A phenylalanine, the only aromatic residue in the site, sits among lysines, methionines and glycines on the largely helical face of our target, a GatB/YqeY domain-containing protein from candidate-phyla bacteria.

Target sequence: MSLKEKLNEDIKSALKAGDSERVSVLRMLSASIKNREIQLLKKDVGLSDTEIIEVIRAEAKKRRDSAVEFGKANRSELKEKEEKEAEILKAYLPAELSDLEIQRILQDGIRETGAKDEKDFGKVMKAVMPALKGRASGDRISAALKNLLLQ

Starting minibinder: MSEEEKRRKKEELIRRAREVEKKGILDKEDAEGIIWYLRESQGTITIELADASLSKLEERAREREAQ

The predicted pose of the binder on its target:
Amino acid sequence: MSLKEKLNEDIKSALKAGDSERVSVLRMLSASIKNREIQLLKKDVGLSDTEIIEVIRAEAKKRRDSAVEFGKANRSELKEKEEKEAEILKAYLPAELSDLEIQRILQDGIRETGAKDEKDFGKVMKAVMPALKGRASGDRISAALKNLLLQ
Amino acid sequence: MSEEEKRRKKEELIRRAREVEKKGILDKEDAEGIIWYLRESQGTITIELADASLSKLEERAREREAQ
């Protein structure tokens, strides 16, 4: 079952359960996917699961950024609403890599590139980007690099 | 370091990466790697690692220009 099909099923389920908040979030996501299809000239074919995941990440980020702003403004109800919406969206994303998986990917990247010092940093990052992009935050990548330097 | 200071430093580091790319010291793909990392990371360690890398590349660029 494709991610698009799962989203359509989940909208039907949320409607049946009377979960109006989930319906609202998932319909907004569907609209964002449709807009992206138009933008990429894929209206007839539709987005791949990978492309849909990128839309979901962007929508979740918008909610997290808004929650931060509402928190700064002492608007706790609006902050909590944004956080709940981000959580609904996050459930559709693949699981993040473990710290050990991040460390292994970085070690492999260093080995594959032959990196020896700081000037090779860009080469290592380019090599590991496909495996880490969207699956590990930059803060976790930095922590893993620090641990490798201690070894 | 404040969030504003981190943002300014990351923008500076991105510009430095593009300059060393323009000078031919860092190829386009490796510059994209540094820029991707800077945009995905919020921590001071990120800034320190990228700064160390770019400083070494910039030193190499200056040595090349002096020859």

That phenylalanine is F121. The binder has 67 residues, so all higher numbers belong to the target, and lower ones are the binder's unless stated otherwise. Each variant is compared with the parent, the best design so far. All structures and binding effects here are computed, not measured.

## Variant 1: positions 30 and 36

D to L at position 30 accompanies W to K at position 36, both on the binder's second helix. D30 touches the target's G122 and K123, while W36 rests against M129 and K133. In simulations, this variant is predicted to bind far less favorably than the parent. No reliable pose emerges, and both changes plausibly suit these lysine-rich surroundings poorly.

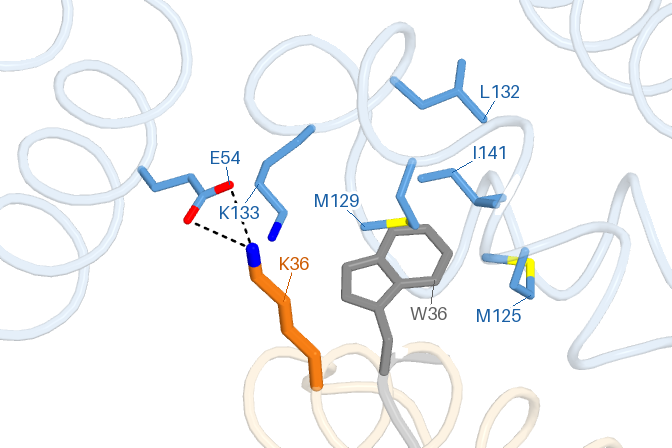
W to K at position 36 near target M129 and K133, with the old side chain gray, the new one orange and target residues blue. Dashes in these pictures mark polar contacts in a single prediction; the text follows the consensus of the predictions, so the two can differ.

## Variant 2: positions 33 and 49

G to W at position 33 is paired with L to Y at position 49. G33 grazes G122, M125 and K126, and L49, on the third helix, lies against F121 and L145. The result is a much weaker predicted hit than the parent. Its placement is uncertain, but either larger side chain might crowd the interface.

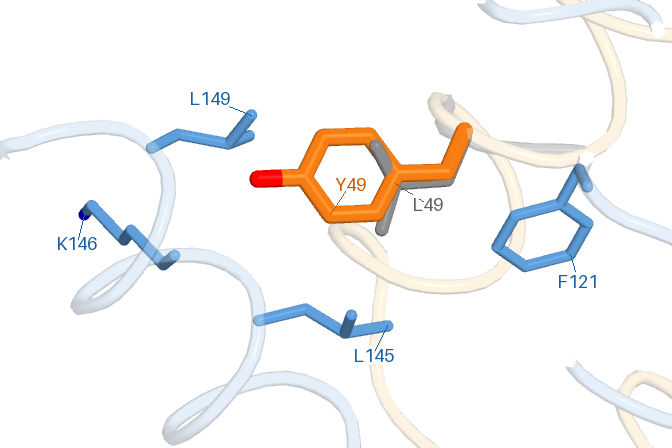
L to Y at position 49, overlaid on the parent's pose, near target F121 and L145.

## Variant 3: position 36

W to F at position 36 shrinks the aromatic group that meets M129 and K133. With this change, the binder is expected to underperform the parent. There is no dependable pose to inspect, but aromatic character alone seems insufficient, and tryptophan's broader ring system may matter.

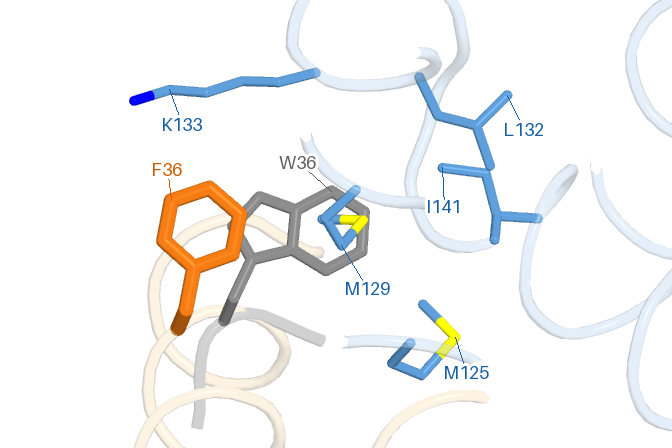
W to F at position 36 near target M125, M129 and K133.

## Variant 4: positions 36 and 37

W to V at position 36 comes with Y to F at position 37. W36 touches M129 and K133, while Y37 contacts F121, M125 and I141 and hydrogen-bonds to S142. The pair yields a binder predicted to grip less firmly than the parent. Its geometry is unresolved, though losing the tryptophan could be explanation enough.

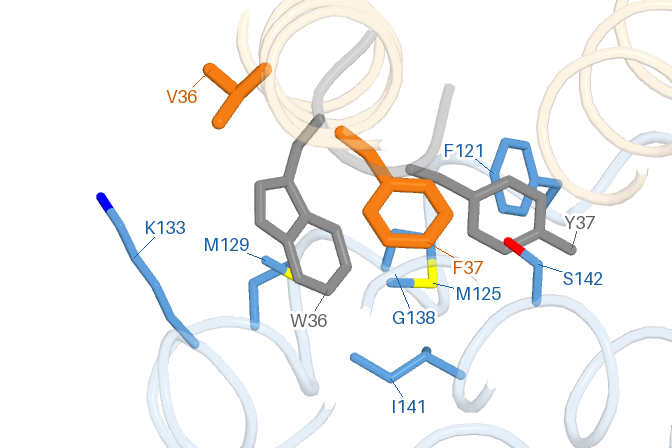
W to V at position 36 and Y to F at position 37 near target F121, M129 and S142.

## Variant 5: position 49

L to K at position 49 puts a charge where leucine meets F121 and L145. The change greatly hurts predicted binding, and no convincing pose results. Lysine probably pays heavily for shedding water beside these hydrophobic residues.

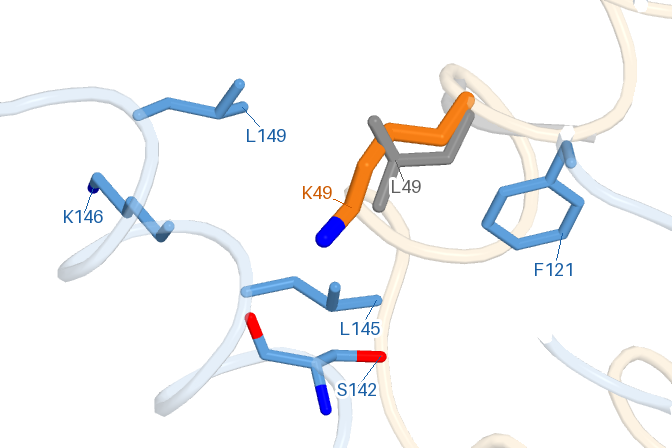
L to K at position 49, overlaid on the parent's pose, near target F121, L145 and K146.

## Variant 6: position 30

D to E at position 30 lengthens the acid beside G122 and K123 by one carbon. Following this change, the modelled complex shows improved binding, and the variant becomes the parent. E30 keeps both contacts and adds K126. Elsewhere, D27 gains a salt bridge to K126 and A52 meets E118. The extra reach likely helps the acid settle between the target's lysines.

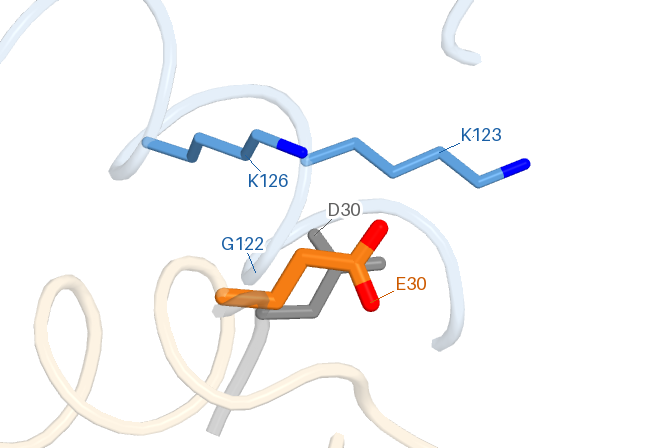
D to E at position 30 near target G122, K123 and K126.

## Variant 7: position 40

E to Y at position 40 alters the end of the second helix, where E40 shares a backbone hydrogen bond with G138. The variant is predicted to bind less favorably than the parent. Y40 touches G138 and hydrogen-bonds to the G134 and A136 backbones, while W36 trades L132 and I141 for M125. The new bonds may not repay the lost backbone pairing and altered tryptophan packing.

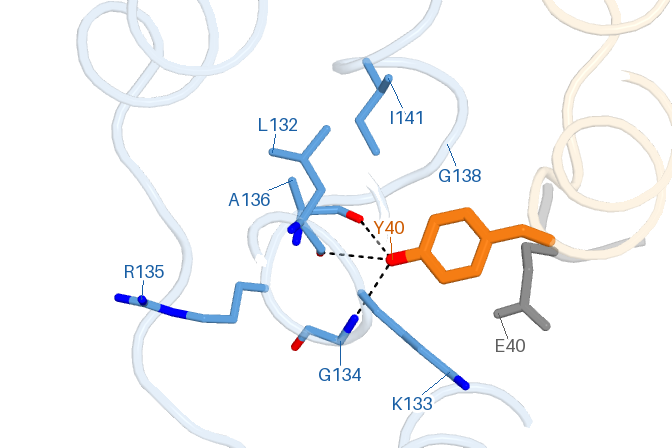
E to Y at position 40, with the parent overlaid on the new pose, near target G134, A136 and G138.

## Variant 8: position 57

L to E at position 57 places an acid where leucine leans on K119. This binder is a weaker predicted hit than the parent. E57 finds no lasting partner, and despite some gains elsewhere, the E29 salt bridge to K126 and the S53 hydrogen bond to E118 disappear. Leucine probably suits the lysine's hydrocarbon stem, and an opposite charge nearby does not guarantee a salt bridge.

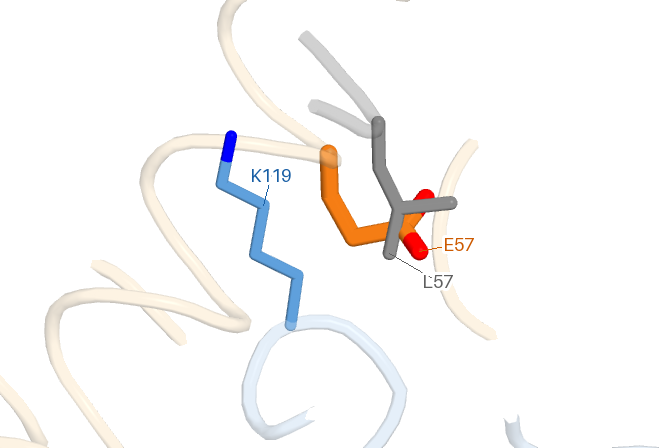
L to E at position 57 near target K119.

## Variant 9: position 53

S to H at position 53 enlarges a residue that touches F121 and hydrogen-bonds to the E118 backbone. With histidine included, the binder is expected to fall far behind the parent. H53 keeps those interactions, adds a bond to the G122 backbone and contacts K119, which K56 releases. The contacts do not explain so large a drop, though the ring may be too bulky here.

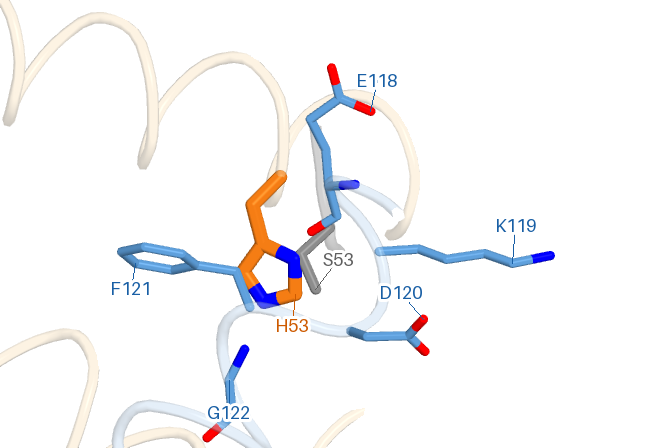
S to H at position 53 near target E118, K119, F121 and G122.

## Variant 10: positions 39 and 49

R to V at position 39 joins L to G at position 49. R39 only brushes the target's K61, whereas L49 sits against F121 and L145. The resulting binder is predicted to grip much less firmly than the parent. Neither new residue holds a contact, and I45 and A52 lose S142 and E118, respectively. Glycine is the likelier culprit, since it removes hydrophobic surface and tends to loosen helices.

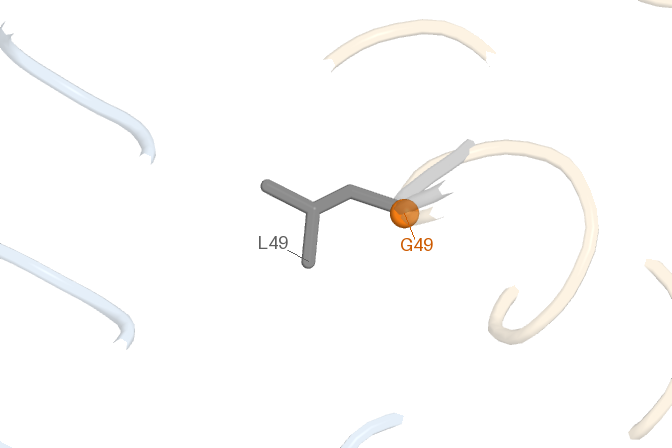
L to G at position 49, with the parent overlaid on the new pose and no target residue close enough to draw.

## Variant 11: positions 30 and 42

E to K at position 30 is combined with Q to L at position 42. E30 contacts G122, K123 and K126, and the loop residue Q42 bonds through its backbone to D139. Together the changes severely hurt predicted binding, leaving no trustworthy pose. Repulsion between K30 and the target's lysines is plausible, although the loop change may contribute.

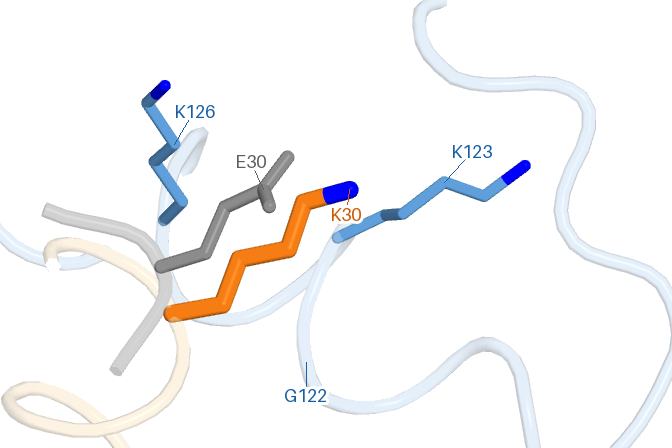
E to K at position 30 near target G122, K123 and K126.

## Variant 12: position 45

I to A at position 45 trims a third-helix side chain that touches S142. Afterward, the modelled complex shows essentially unchanged binding, and the parent is retained. A45 only skims S142 and K146, and L49 loses contact with F121. The isoleucine's bulk apparently contributes little.

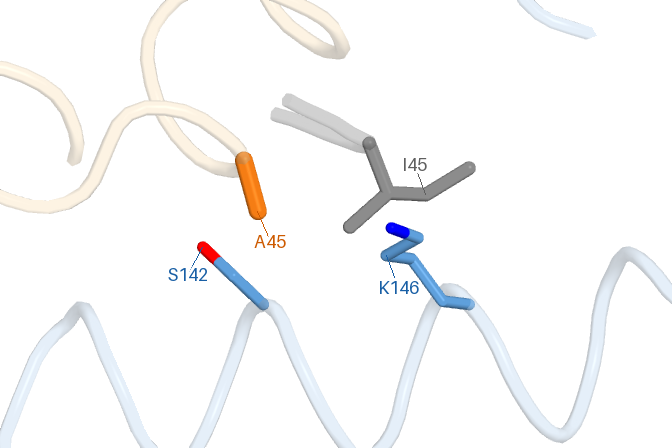
I to A at position 45 near target S142 and K146.

## Variant 13: positions 30 and 45

E to W at position 30 replaces the acid facing G122, K123 and K126, while I to R at position 45 replaces a neighbor of S142. In simulations, the variant is predicted to bind far less favorably than the parent and lacks a clear pose. Added bulk or a more positive charge near the target's lysines could be responsible.

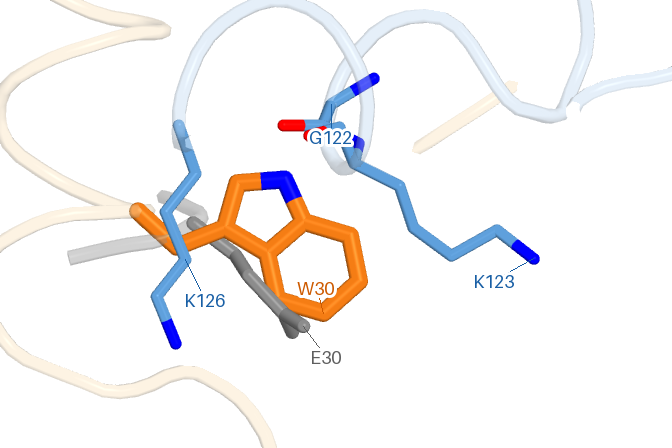
E to W at position 30 near target G122, K123 and K126.

## Variant 14: positions 40 and 60

E to T at position 40 arrives with R to M at position 60. E40 pairs backbones with G138, and R60 scarcely reaches K119. This binder is a stronger predicted hit and becomes the parent.

T40 keeps the backbone pairing, adds another hydrogen bond to the G138 backbone and touches S137, while M60 settles against K119. T46 gains a bond to D139, although L49 and A52 lose F121 and E118, respectively. Threonine's short polar side chain may fit beside G138, and methionine may relieve charge repulsion, but their contributions cannot be separated.

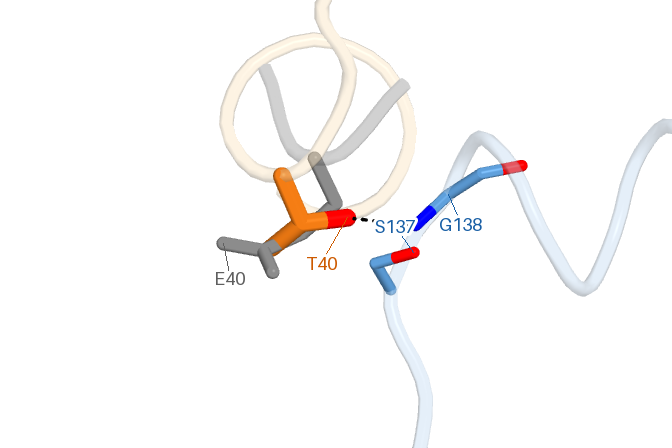
E to T at position 40 near target S137 and G138.

## Variant 15: positions 27 and 36

D to W at position 27 is made alongside W to I at position 36. D27, in a loop, forms a salt bridge with K126, and W36 now spans M129, L132, K133 and I141. With both included, the binder is expected to trail the parent badly. The pose is uncertain, but giving up a charge pair and a broad hydrophobic contact is a likely cause.

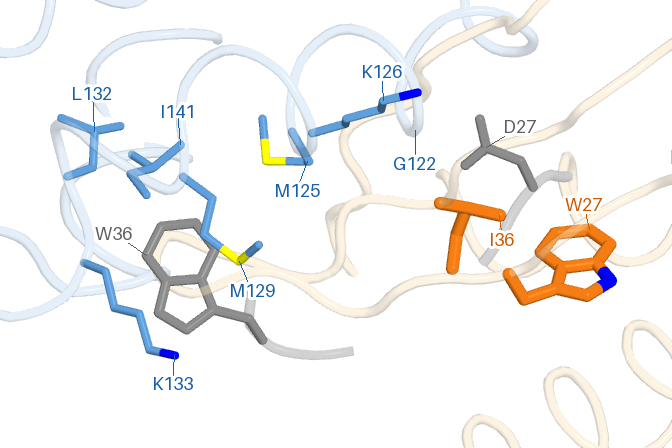
D to W at position 27 and W to I at position 36, overlaid on the parent's pose, near target K126, M129 and I141.

## Variant 16: positions 41 and 56

S to T at position 41 accompanies K to L at position 56. The loop residue S41 touches G138 and D139, while K56 lies along E118 and K119. These changes yield a far looser predicted grip than the parent's. T41 hydrogen-bonds to D139, L56 touches G122, and W36 loses I141. The binder may shift, but the contacts do not clearly explain the size of the loss.

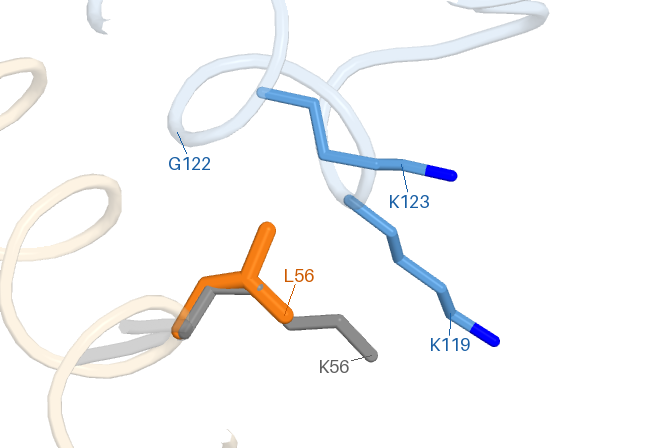
K to L at position 56, with the parent overlaid on the new pose, near target K119, G122 and K123.

## Variant 17: position 40

T to M at position 40 replaces the residue that touches S137 and hydrogen-bonds to G138. The change hurts predicted binding. M40 rests against G138 and I141 without those bonds, and Y37 loses contact with both residues. Together with the tyrosine result, this suggests that bonding to G138 matters more here than added hydrophobic bulk.

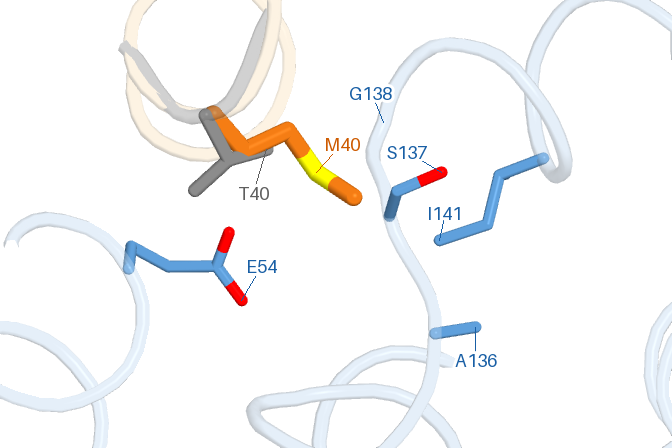
T to M at position 40, with the parent overlaid on the new pose, near target S137, G138 and I141.

## Variant 18: positions 37 and 53

Y to A at position 37 is paired with S to A at position 53. Y37 contacts F121, M125, G138 and I141 and hydrogen-bonds to S142, while S53 touches F121 and bonds to the E118 backbone. Following these changes, the modelled complex shows improved binding, and both are kept.

A37 only grazes the target, and A53 stays against F121. W36 exchanges L132 for M125, and I45 gains A143. Smaller, helix-favoring residues may let the binder seat more comfortably, though neither change is tested alone.

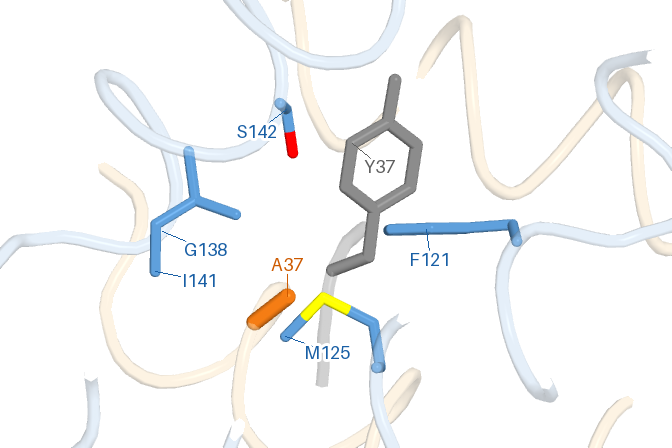
Y to A at position 37 near target F121, M125, I141 and S142.

## What the target wants

Variant 18 is the best design overall, with far better predicted binding than the start. It carries D to E at position 30, Y to A at 37, E to T at 40, S to A at 53 and R to M at 60.

Final sequence: MSEEEKRRKKEELIRRAREVEKKGILDKEEAEGIIWALRTSQGTITIELADAALSKLEEMAREREAQ

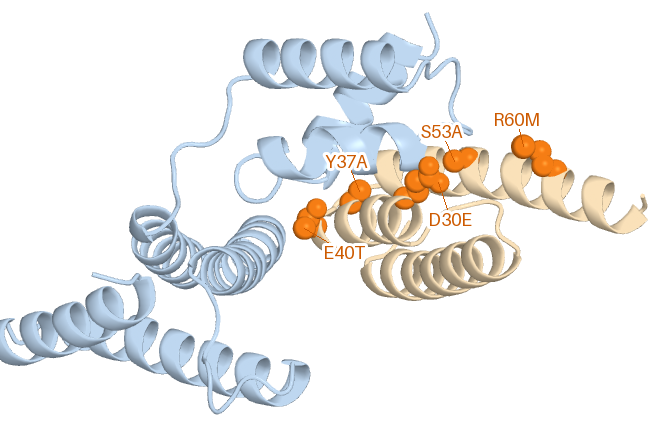
The whole final complex, with the target pale blue, the binder pale orange and side chains that differ from the start as orange spheres.

The predictions favor two hydrophobic anchors on the binder: tryptophan at 36, against M125, M129, K133 and I141, and leucine at 49, beside F121. In the final model, the tryptophan also hydrogen-bonds to the target's E54. Alanines at 37 and 53 are favored as a pair, while position 45 tolerates trimming.

Around K126, the models favor acids at 27, 29 and 30, with glutamate preferred to aspartate at 30. Threonine at 40 suits the G138 backbone, and binder residues 42, 43 and 46 hydrogen-bond to D139. K119 appears better served by nonpolar side chains at 57 and 60.

The predictions argue against a smaller residue at 36, lysine at 49, histidine at 53, glutamate at 57, and tyrosine or methionine at 40. They also caution against judging a change by its new contacts alone, since the surrounding interface can rearrange with it.